# Shaping a nanobody against a HicB-like antitoxin domain

A tyrosine presents its aromatic ring and hydroxyl from one strand of our target, a HicB-like antitoxin of toxin-antitoxin system domain-containing protein. The site around it spans strands, loops and a helical stretch. All structures and binding outcomes described here were predicted by computer rather than measured.

Target sequence: MNHQREFYVVIERDKDGYYVGEVPQLRGCYSQGETIDELMKNIREVIELCLEDDNPEDVSEFVGIEKLSI

Starting nanobody: QVQLVESGGGLVQAGGSLRLSCAVSGRTVRKNDVGWFRQAPGKEREFVATIPRLSTTALYADSVKGRFTISRDTAKNMVFLQMNSLKIEDTALYYCAVKEGADPWRLREADGYDYWGQGTQVTVSS

Structure prediction before any mutation:
Amino acid sequence: MNHQREFYVVIERDKDGYYVGEVPQLRGCYSQGETIDELMKNIREVIELCLEDDNPEDVSEFVGIEKLSI
Amino acid sequence: QVQLVESGGGLVQAGGSLRLSCAVSGRTVRKNDVGWFRQAPGKEREFVATIPRLSTTALYADSVKGRFTISRDTAKNMVFLQMNSLKIEDTALYYCAVKEGADPWRLREADGYDYWGQGTQVTVSS
């Protein structure tokens, strides 16, 4: 059985109300959508295209998100 | 060296169509965000459309949705803007631009783009 690979999507909402997502594990892997569902559909496609690029060793390990107050 | 050369502008009657082309060298249109912006006299440069890196989904300004279509040809390293149902208010100098940052921000804002062509004039008459 193939081991499924997990990617994390960090989601923000921009000033125009679009949901913006990027994948910290993959450089240049981002997308947008008018809804979170649309974003997730779009970013799955971009993840697949990013993984087709020649450099699988550029996939970093996601270890967490930490909150800091300033 | 990054160069962008727009072509396809001209004079057209309202309701007509034009197809703009942007030839890009020094960067690939597949792996960079490529957009169209326009500037009418006395106005700031305004977002028209962009096709983000690796994406099959384009973004459009509300004023052009349903009338304009951006596309790319990765083999020729070109980006196109098909403009249909042209209106007098579409009259402007149209610029092609490349954003080389690998992030999702400022895709619809001129200050997010790093390299610019010299523009091609579109004039829509009544």

Numbering is sequential along each chain and follows no antibody scheme. Substitutions are always in the binder, and each round was compared with the reference, the best design up to then.

## The CDR2 and CDR3 loops

Round 1 combined L54I in CDR2 with K99Q, A102P and W105F in CDR3, and scored about level with the starting design. Neither had a reliable pose, so there were no contacts to interpret. The start remained the reference.

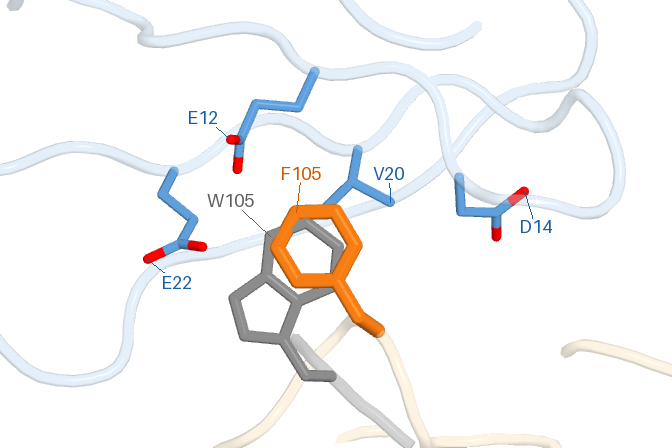
W105F near target Glu12, Asp14, Val20 and Glu22, with the old side chain gray, the new one orange and target residues blue. In every panel, a dashed line is a polar contact in that particular model; the discussion ignores those that don't recur across predictions.

In round 2, T57H in CDR2 and L107S in CDR3 left predicted binding essentially unchanged. The nanobody still had no settled placement, and both were dropped.

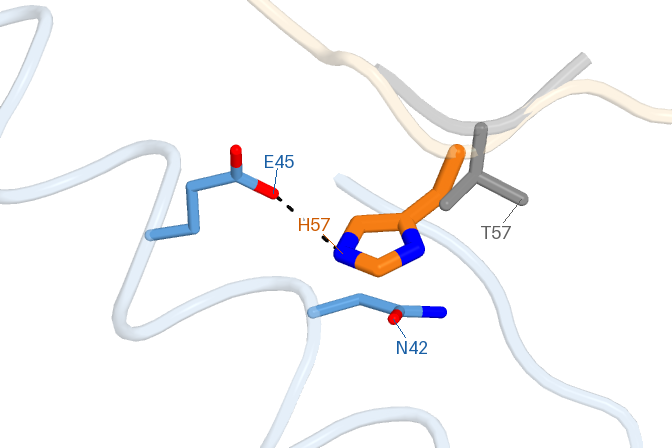
T57H beside target Asn42 and Glu45.

With L54Y and L59Y, both in CDR2, round 3 was expected to give a stronger binder. A defined pose now emerged. Binder Tyr54 lay against the target's helical Val46, Leu49, Cys50 and Asp53, hydrogen-bonding to the last. Binder Tyr59 rested on target Tyr18 and Gln32 and bonded to the Gln32 backbone. Tyrosine offers a broad face and a hydroxyl that leucine lacks, which probably suited these partly greasy, partly polar patches. The pair became part of the reference.

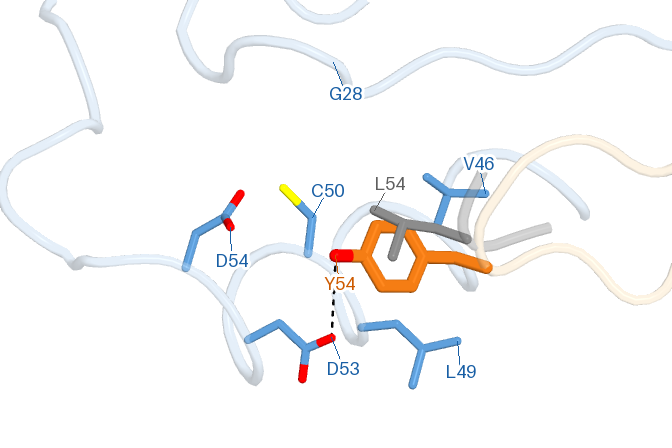
L54Y with target Val46, Leu49, Cys50 and Asp53.

Round 4, T57V in CDR2 with R108E in CDR3, scored above that design. Binder Thr57 had packed against and hydrogen-bonded to target Asn42, whereas valine leaned on Tyr18. Binder Arg108 had formed salt bridges with target Asp14 and Asp16 and contacted Tyr18 and Gln32. Glutamate paired with Lys15 instead, despite the like charge of nearby Asp16.

Elsewhere, binder Lys31 gained a salt bridge to target Asp54, Pro52 met Gln32, and Arg53 bonded to the Gly28 backbone, while binder Asp33 lost its packing on Tyr30 and Glu109 its bridge to Lys15. With so much shifting, neither substitution could claim the gain. Both were carried forward.

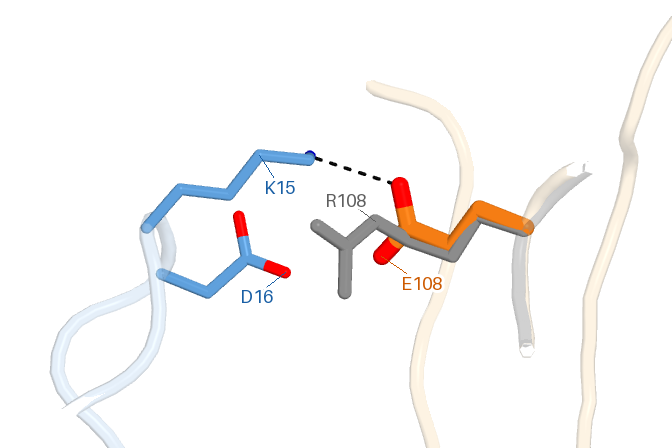
R108E near target Lys15 and Asp16, with the old binder laid onto the new pose.

## Around target Tyr30 and the helix

Round 5 brought K31G and D33Y in CDR1 with R53K and S55T in CDR2, and scored far below the reference. Binder Lys31 had engaged target Asp53 and Asp54, Asp33 and Arg53 had hydrogen-bonded to Tyr30, and Ser55 to Gln32. The variant had no dependable pose, perhaps because so many polar partners changed at once.

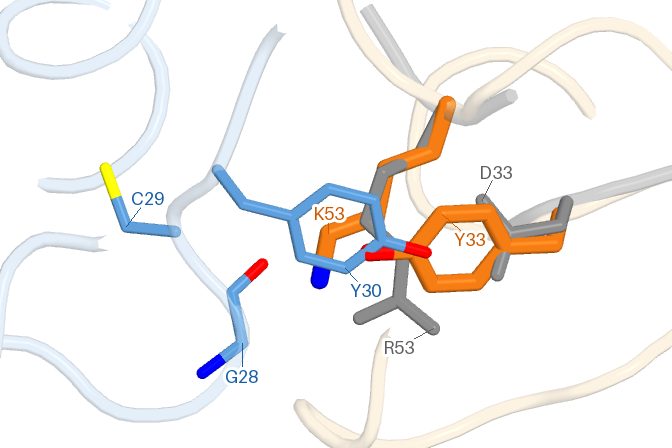
R53K and D33Y near target Gly28 and Tyr30, with the variant laid onto the earlier pose.

A much weaker binder was expected from round 6, which paired K31E with W105L in CDR3. Glutamate put a negative charge where lysine had faced two target aspartates. Leucine offered less surface than binder Trp105, which had covered target Glu12, Asp14 and Val20. Either could have cost the design its pose.

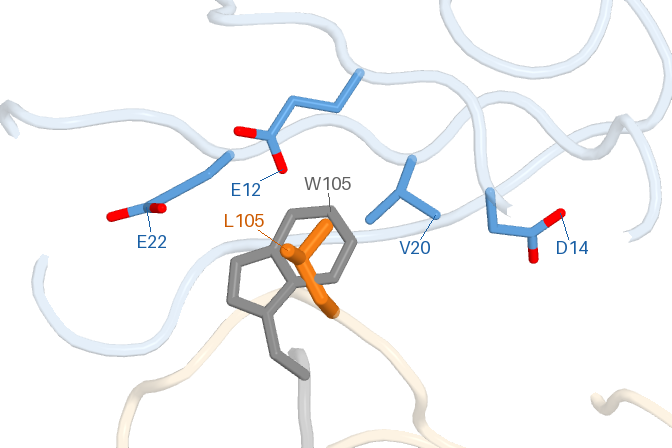
W105L with target Glu12, Asp14, Val20 and Glu22.

K31F and the CDR2 substitution T56P, in round 7, also scored far below the reference. Phenylalanine could not replace the lysine's salt bridge. Binder Thr56 had no consistent target contact, but proline restricts the backbone and may have bent the loop. No clear placement survived.

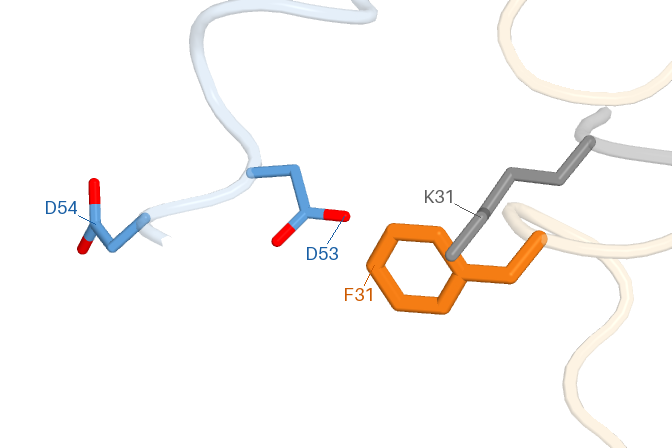
K31F beside target Asp53 and Asp54.

Round 8 joined R53K to W105S, and was predicted to bind much more weakly. Binder Arg53 had lain against target Tyr30 while bonding to it and to the Gly28 backbone. Lysine keeps the charge but lacks arginine's flat, multi-donor guanidinium group, and serine leaves almost none of tryptophan's surface. The pose became uncertain.

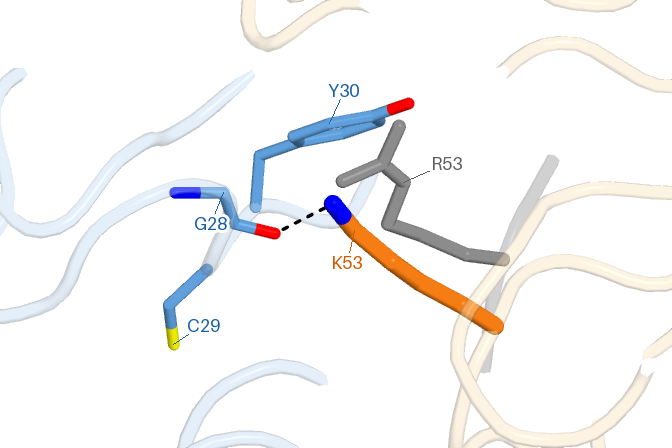
R53K with target Gly28, Cys29 and Tyr30.

In round 9, R30Y in CDR1, Y54F and A58Y in CDR2, and A102N in CDR3 scored below the reference. A pose remained, but replacing binder Arg30 removed its salt bridge to target Asp53. Binder Phe54 kept Val46 and Leu49 while losing Cys50 and the hydrogen bond to Asp53. Position 58 only grazed target Tyr18 with either side chain, and Asn102 merely brushed the Arg27 region where alanine had packed.

Binder Lys31 also let go of both aspartates, and Arg53 lost its bond to Tyr30. New bonds from binder Thr56 to target Glu38 and Asn42 apparently did not compensate.

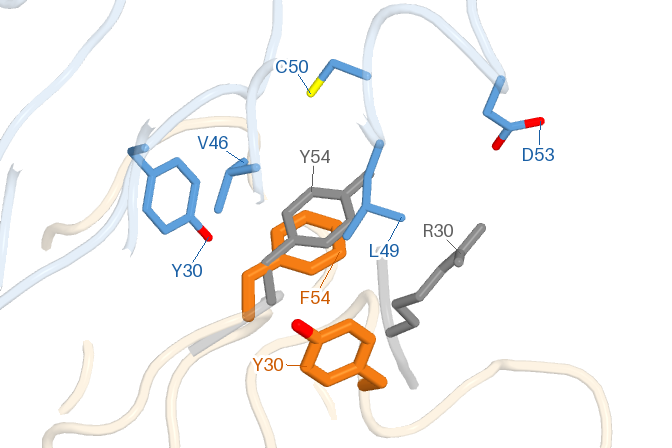
Y54F and R30Y near target Val46, Leu49, Cys50 and Asp53.

The round 10 design, K31G with W105Y, was expected to be a far weaker binder. Its pose was unresolved, although tyrosine kept an aromatic ring for the patch around target Val20. Since glycine also removed the lysine's contacts, this did not show whether tyrosine alone would serve.

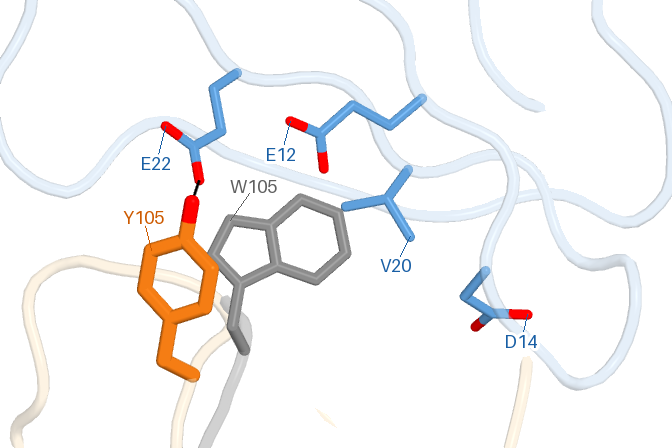
W105Y with target Glu12, Asp14, Val20 and Glu22.

## The strand face and its neighbours

Round 11 tried R53E and Y59R in CDR2 and scored far below the reference. Glutamate could not donate the hydrogen bonds that arginine had supplied. Binder Tyr59, by then bonded to target Asp14, had also packed on Tyr18 and Gln32, a fit that a flexible arginine might not reproduce. The variant could not be placed reliably.

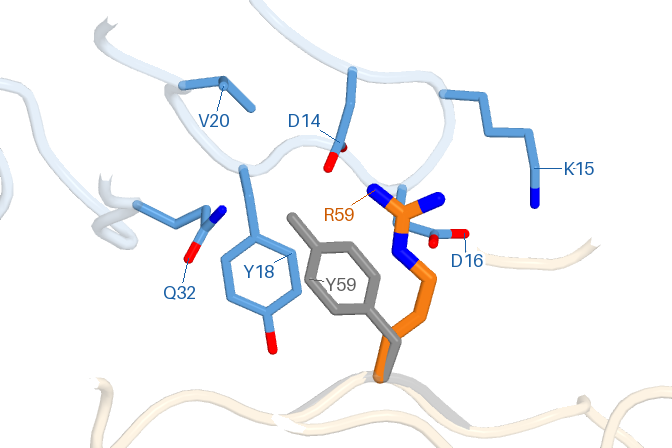
Y59R near target Asp14, Tyr18 and Gln32, with the variant laid onto the earlier pose.

For round 12, R53V, V57F, K99I and W105K were together predicted to weaken binding greatly. Valine removed the hydrogen bonding at binder position 53, phenylalanine added bulk beside target Tyr18, and lysine replaced the broad ring over Val20. Binder Lys99 had only skimmed Tyr30. With no firm pose, the effects could not be separated.

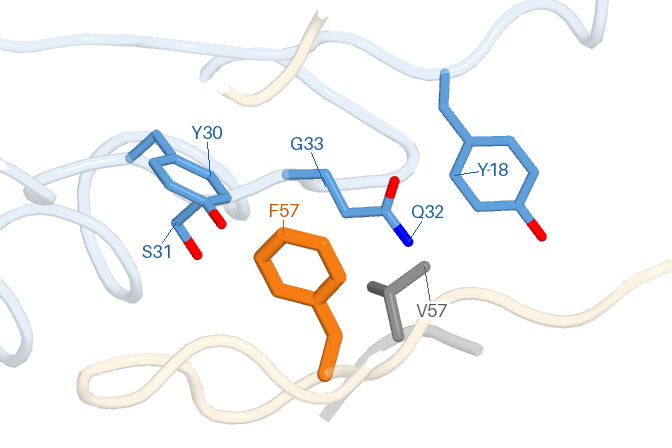
V57F among target Tyr18, Ser31 and Gln32.

R30E and D33S, both in CDR1, put round 13 far below the reference. The first turned a salt bridge with target Asp53 into a likely repulsion, and the second shortened a hydrogen-bond partner of target Tyr30. No convincing pose remained.

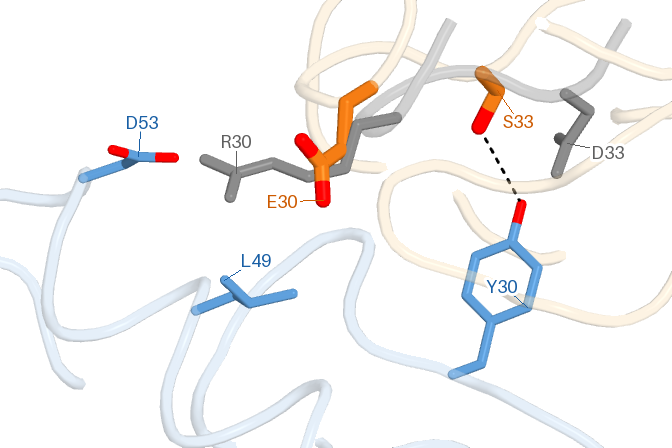
R30E and D33S with target Tyr30, Leu49 and Asp53.

Round 14 combined D33P with Y54R, giving what was expected to be a much weaker binder. Proline's side chain could not bond to target Tyr30. Arginine might pair with target Asp53, but probably suited the hydrophobic Val46 and Leu49 less well than a ring. The placement was again undefined.

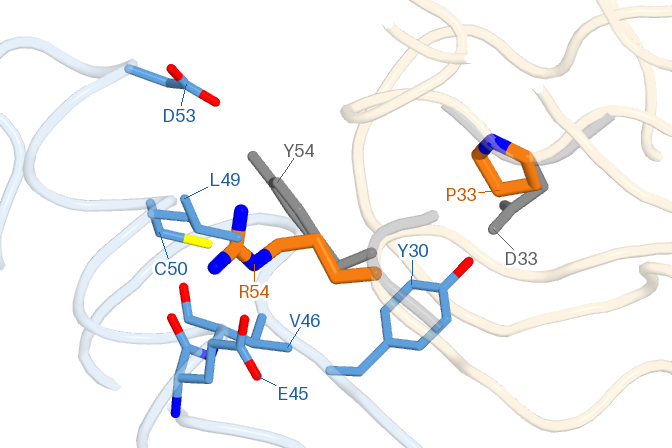
Y54R and D33P near target Tyr30, Val46, Leu49 and Asp53, with the variant laid onto the earlier pose.

In round 15, the CDR2 pair V57L and Y59T scored below the reference. Leucine packed on target Gln32 where valine had met Tyr18. Threonine just reached Gln32, without the tyrosine's contacts to Asp14 and Tyr18. Binder Pro52 lost Gln32 and Arg53 lost its bonds to Gly28 and Tyr30, suggesting that the loop as a whole sat less snugly.

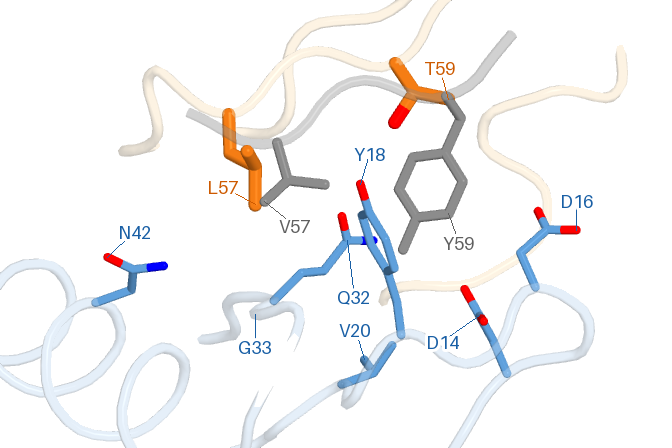
Y59T and V57L with target Asp14, Tyr18 and Gln32.

Y59F with P104H in CDR3 made round 16 a far weaker binder by prediction. Phenylalanine lacked the hydroxyl for bonding to target Asp14. Binder Pro104 had nestled against target Val20, Glu22 and Tyr30, and a larger, more polar histidine may have disturbed both that fit and the loop's shape. The pose did not hold.

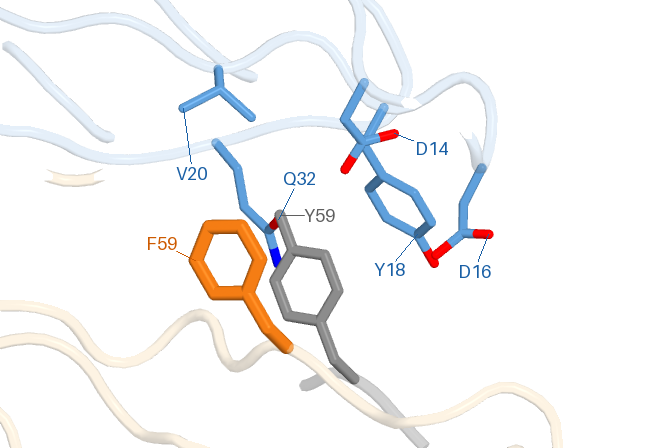
Y59F beside target Asp14, Tyr18 and Gln32.

Round 17, with S55P, V57E, Y59G and E108S, scored far below the reference. These removed the binder's hydroxyl partner for target Gln32, its ring on Tyr18 and its acidic partner for Lys15, and put a charge where valine had packed. No trustworthy pose remained to show which mattered most.

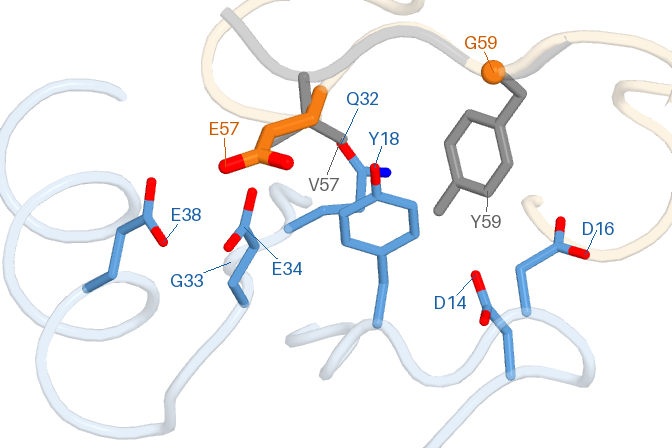
Y59G and V57E near target Asp14, Tyr18 and Gln32, with the variant laid onto the earlier pose.

## The charged loops and the central strand

Round 18 combined P52L in CDR2 with K99R, A102E and E108R in CDR3, and was expected to give a far stronger binder. Leucine packed on target Tyr30 and Ser31, where proline had met Gln32. Binder Arg99 hydrogen-bonded to the Tyr30 that lysine had only skimmed. Binder Glu102 kept alanine's contact with target Arg27, added a salt bridge to it and touched Gly28. The restored Arg108 traded target Lys15 for salt bridges with Asp14 and Asp16.

Binder Asp33 regained its packing on Tyr30, Tyr54 packed on Asp53, and Val57 moved from Tyr18 to Asn42. The Lys31 salt bridge and Ser55 hydrogen bond disappeared, so neither seemed indispensable. Better charge matching and closer enclosure of Tyr30 plausibly explained the gain, though no substitution was isolated. All four entered the reference.

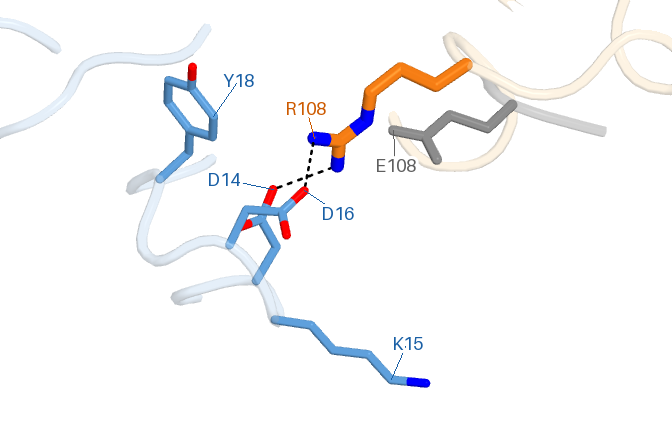
E108R with target Asp14, Lys15, Asp16 and Tyr18.

In round 19, L52F and Y54F in CDR2 scored far below this reference. Binder Phe52 kept target Tyr30 and Ser31 and added Gln32. Phe54 retained Val46, Leu49 and Cys50 but lost both packing and hydrogen bonding to Asp53, and framework Lys65 lost its bond to target Tyr18. The missing hydroxyl was a plausible cause, consistent with round 9, although the bulk at position 52 could also have contributed.

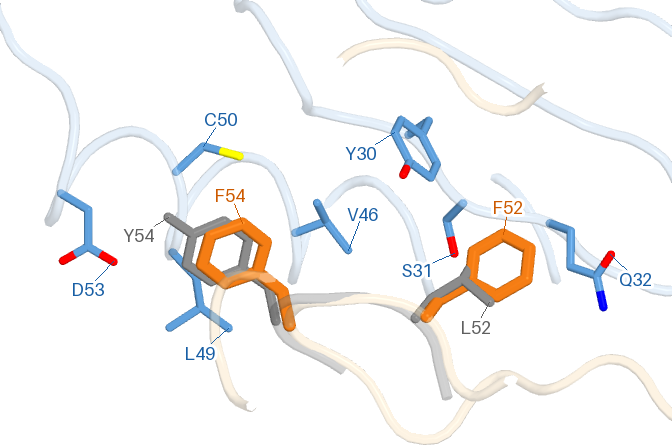
Y54F and L52F with target Tyr30, Ser31, Leu49 and Asp53.

## The whole interface

The best design overall came from round 18, carrying P52L, L54Y, T57V, L59Y, K99R and A102E. It scored far above the start, with a moderately confident predicted interface.

Final nanobody: QVQLVESGGGLVQAGGSLRLSCAVSGRTVRKNDVGWFRQAPGKEREFVATILRYSTVAYYADSVKGRFTISRDTAKNMVFLQMNSLKIEDTALYYCAVREGEDPWRLREADGYDYWGQGTQVTVSS

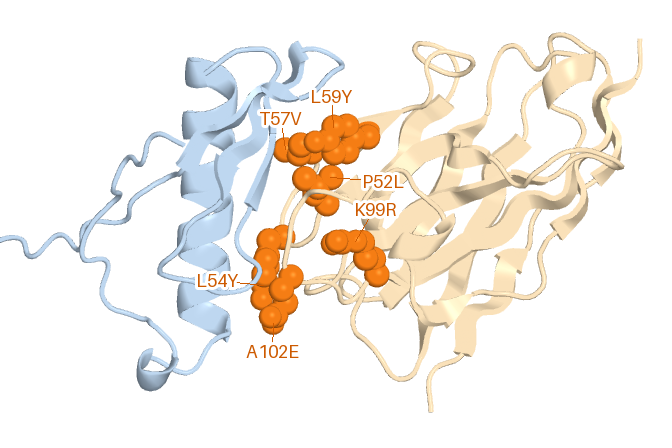
The final complex, with the target pale blue, the binder pale orange and side chains that differ from the start as orange spheres.

Since substitutions always came in groups, the preferences at individual positions are inferences. The predictions favor surrounding target Tyr30, with hydrogen bonds from binder Asp33, Arg53 and Arg99 and packing from Leu52, Pro104 and Leu107. They favor tyrosine at binder position 54, to cover the hydrophobic helix patch and bond to Asp53, and at 59, to lie on Tyr18 and Gln32. A compact valine suited position 57, and a broad tryptophan at 105 covered target Glu12 and Val20.

Around the rim, they favor complementary charges: binder Arg30 toward target Glu52 and Asp53, with Lys31 packed alongside, Glu102 toward Arg27, and Arg108 toward Asp14 and Asp16, although glutamate at 108 also found a partner. They argue against acids at binder positions 30 and 31, against replacing Arg53 or Trp105, and against stripping the ring or hydroxyl from either CDR2 tyrosine.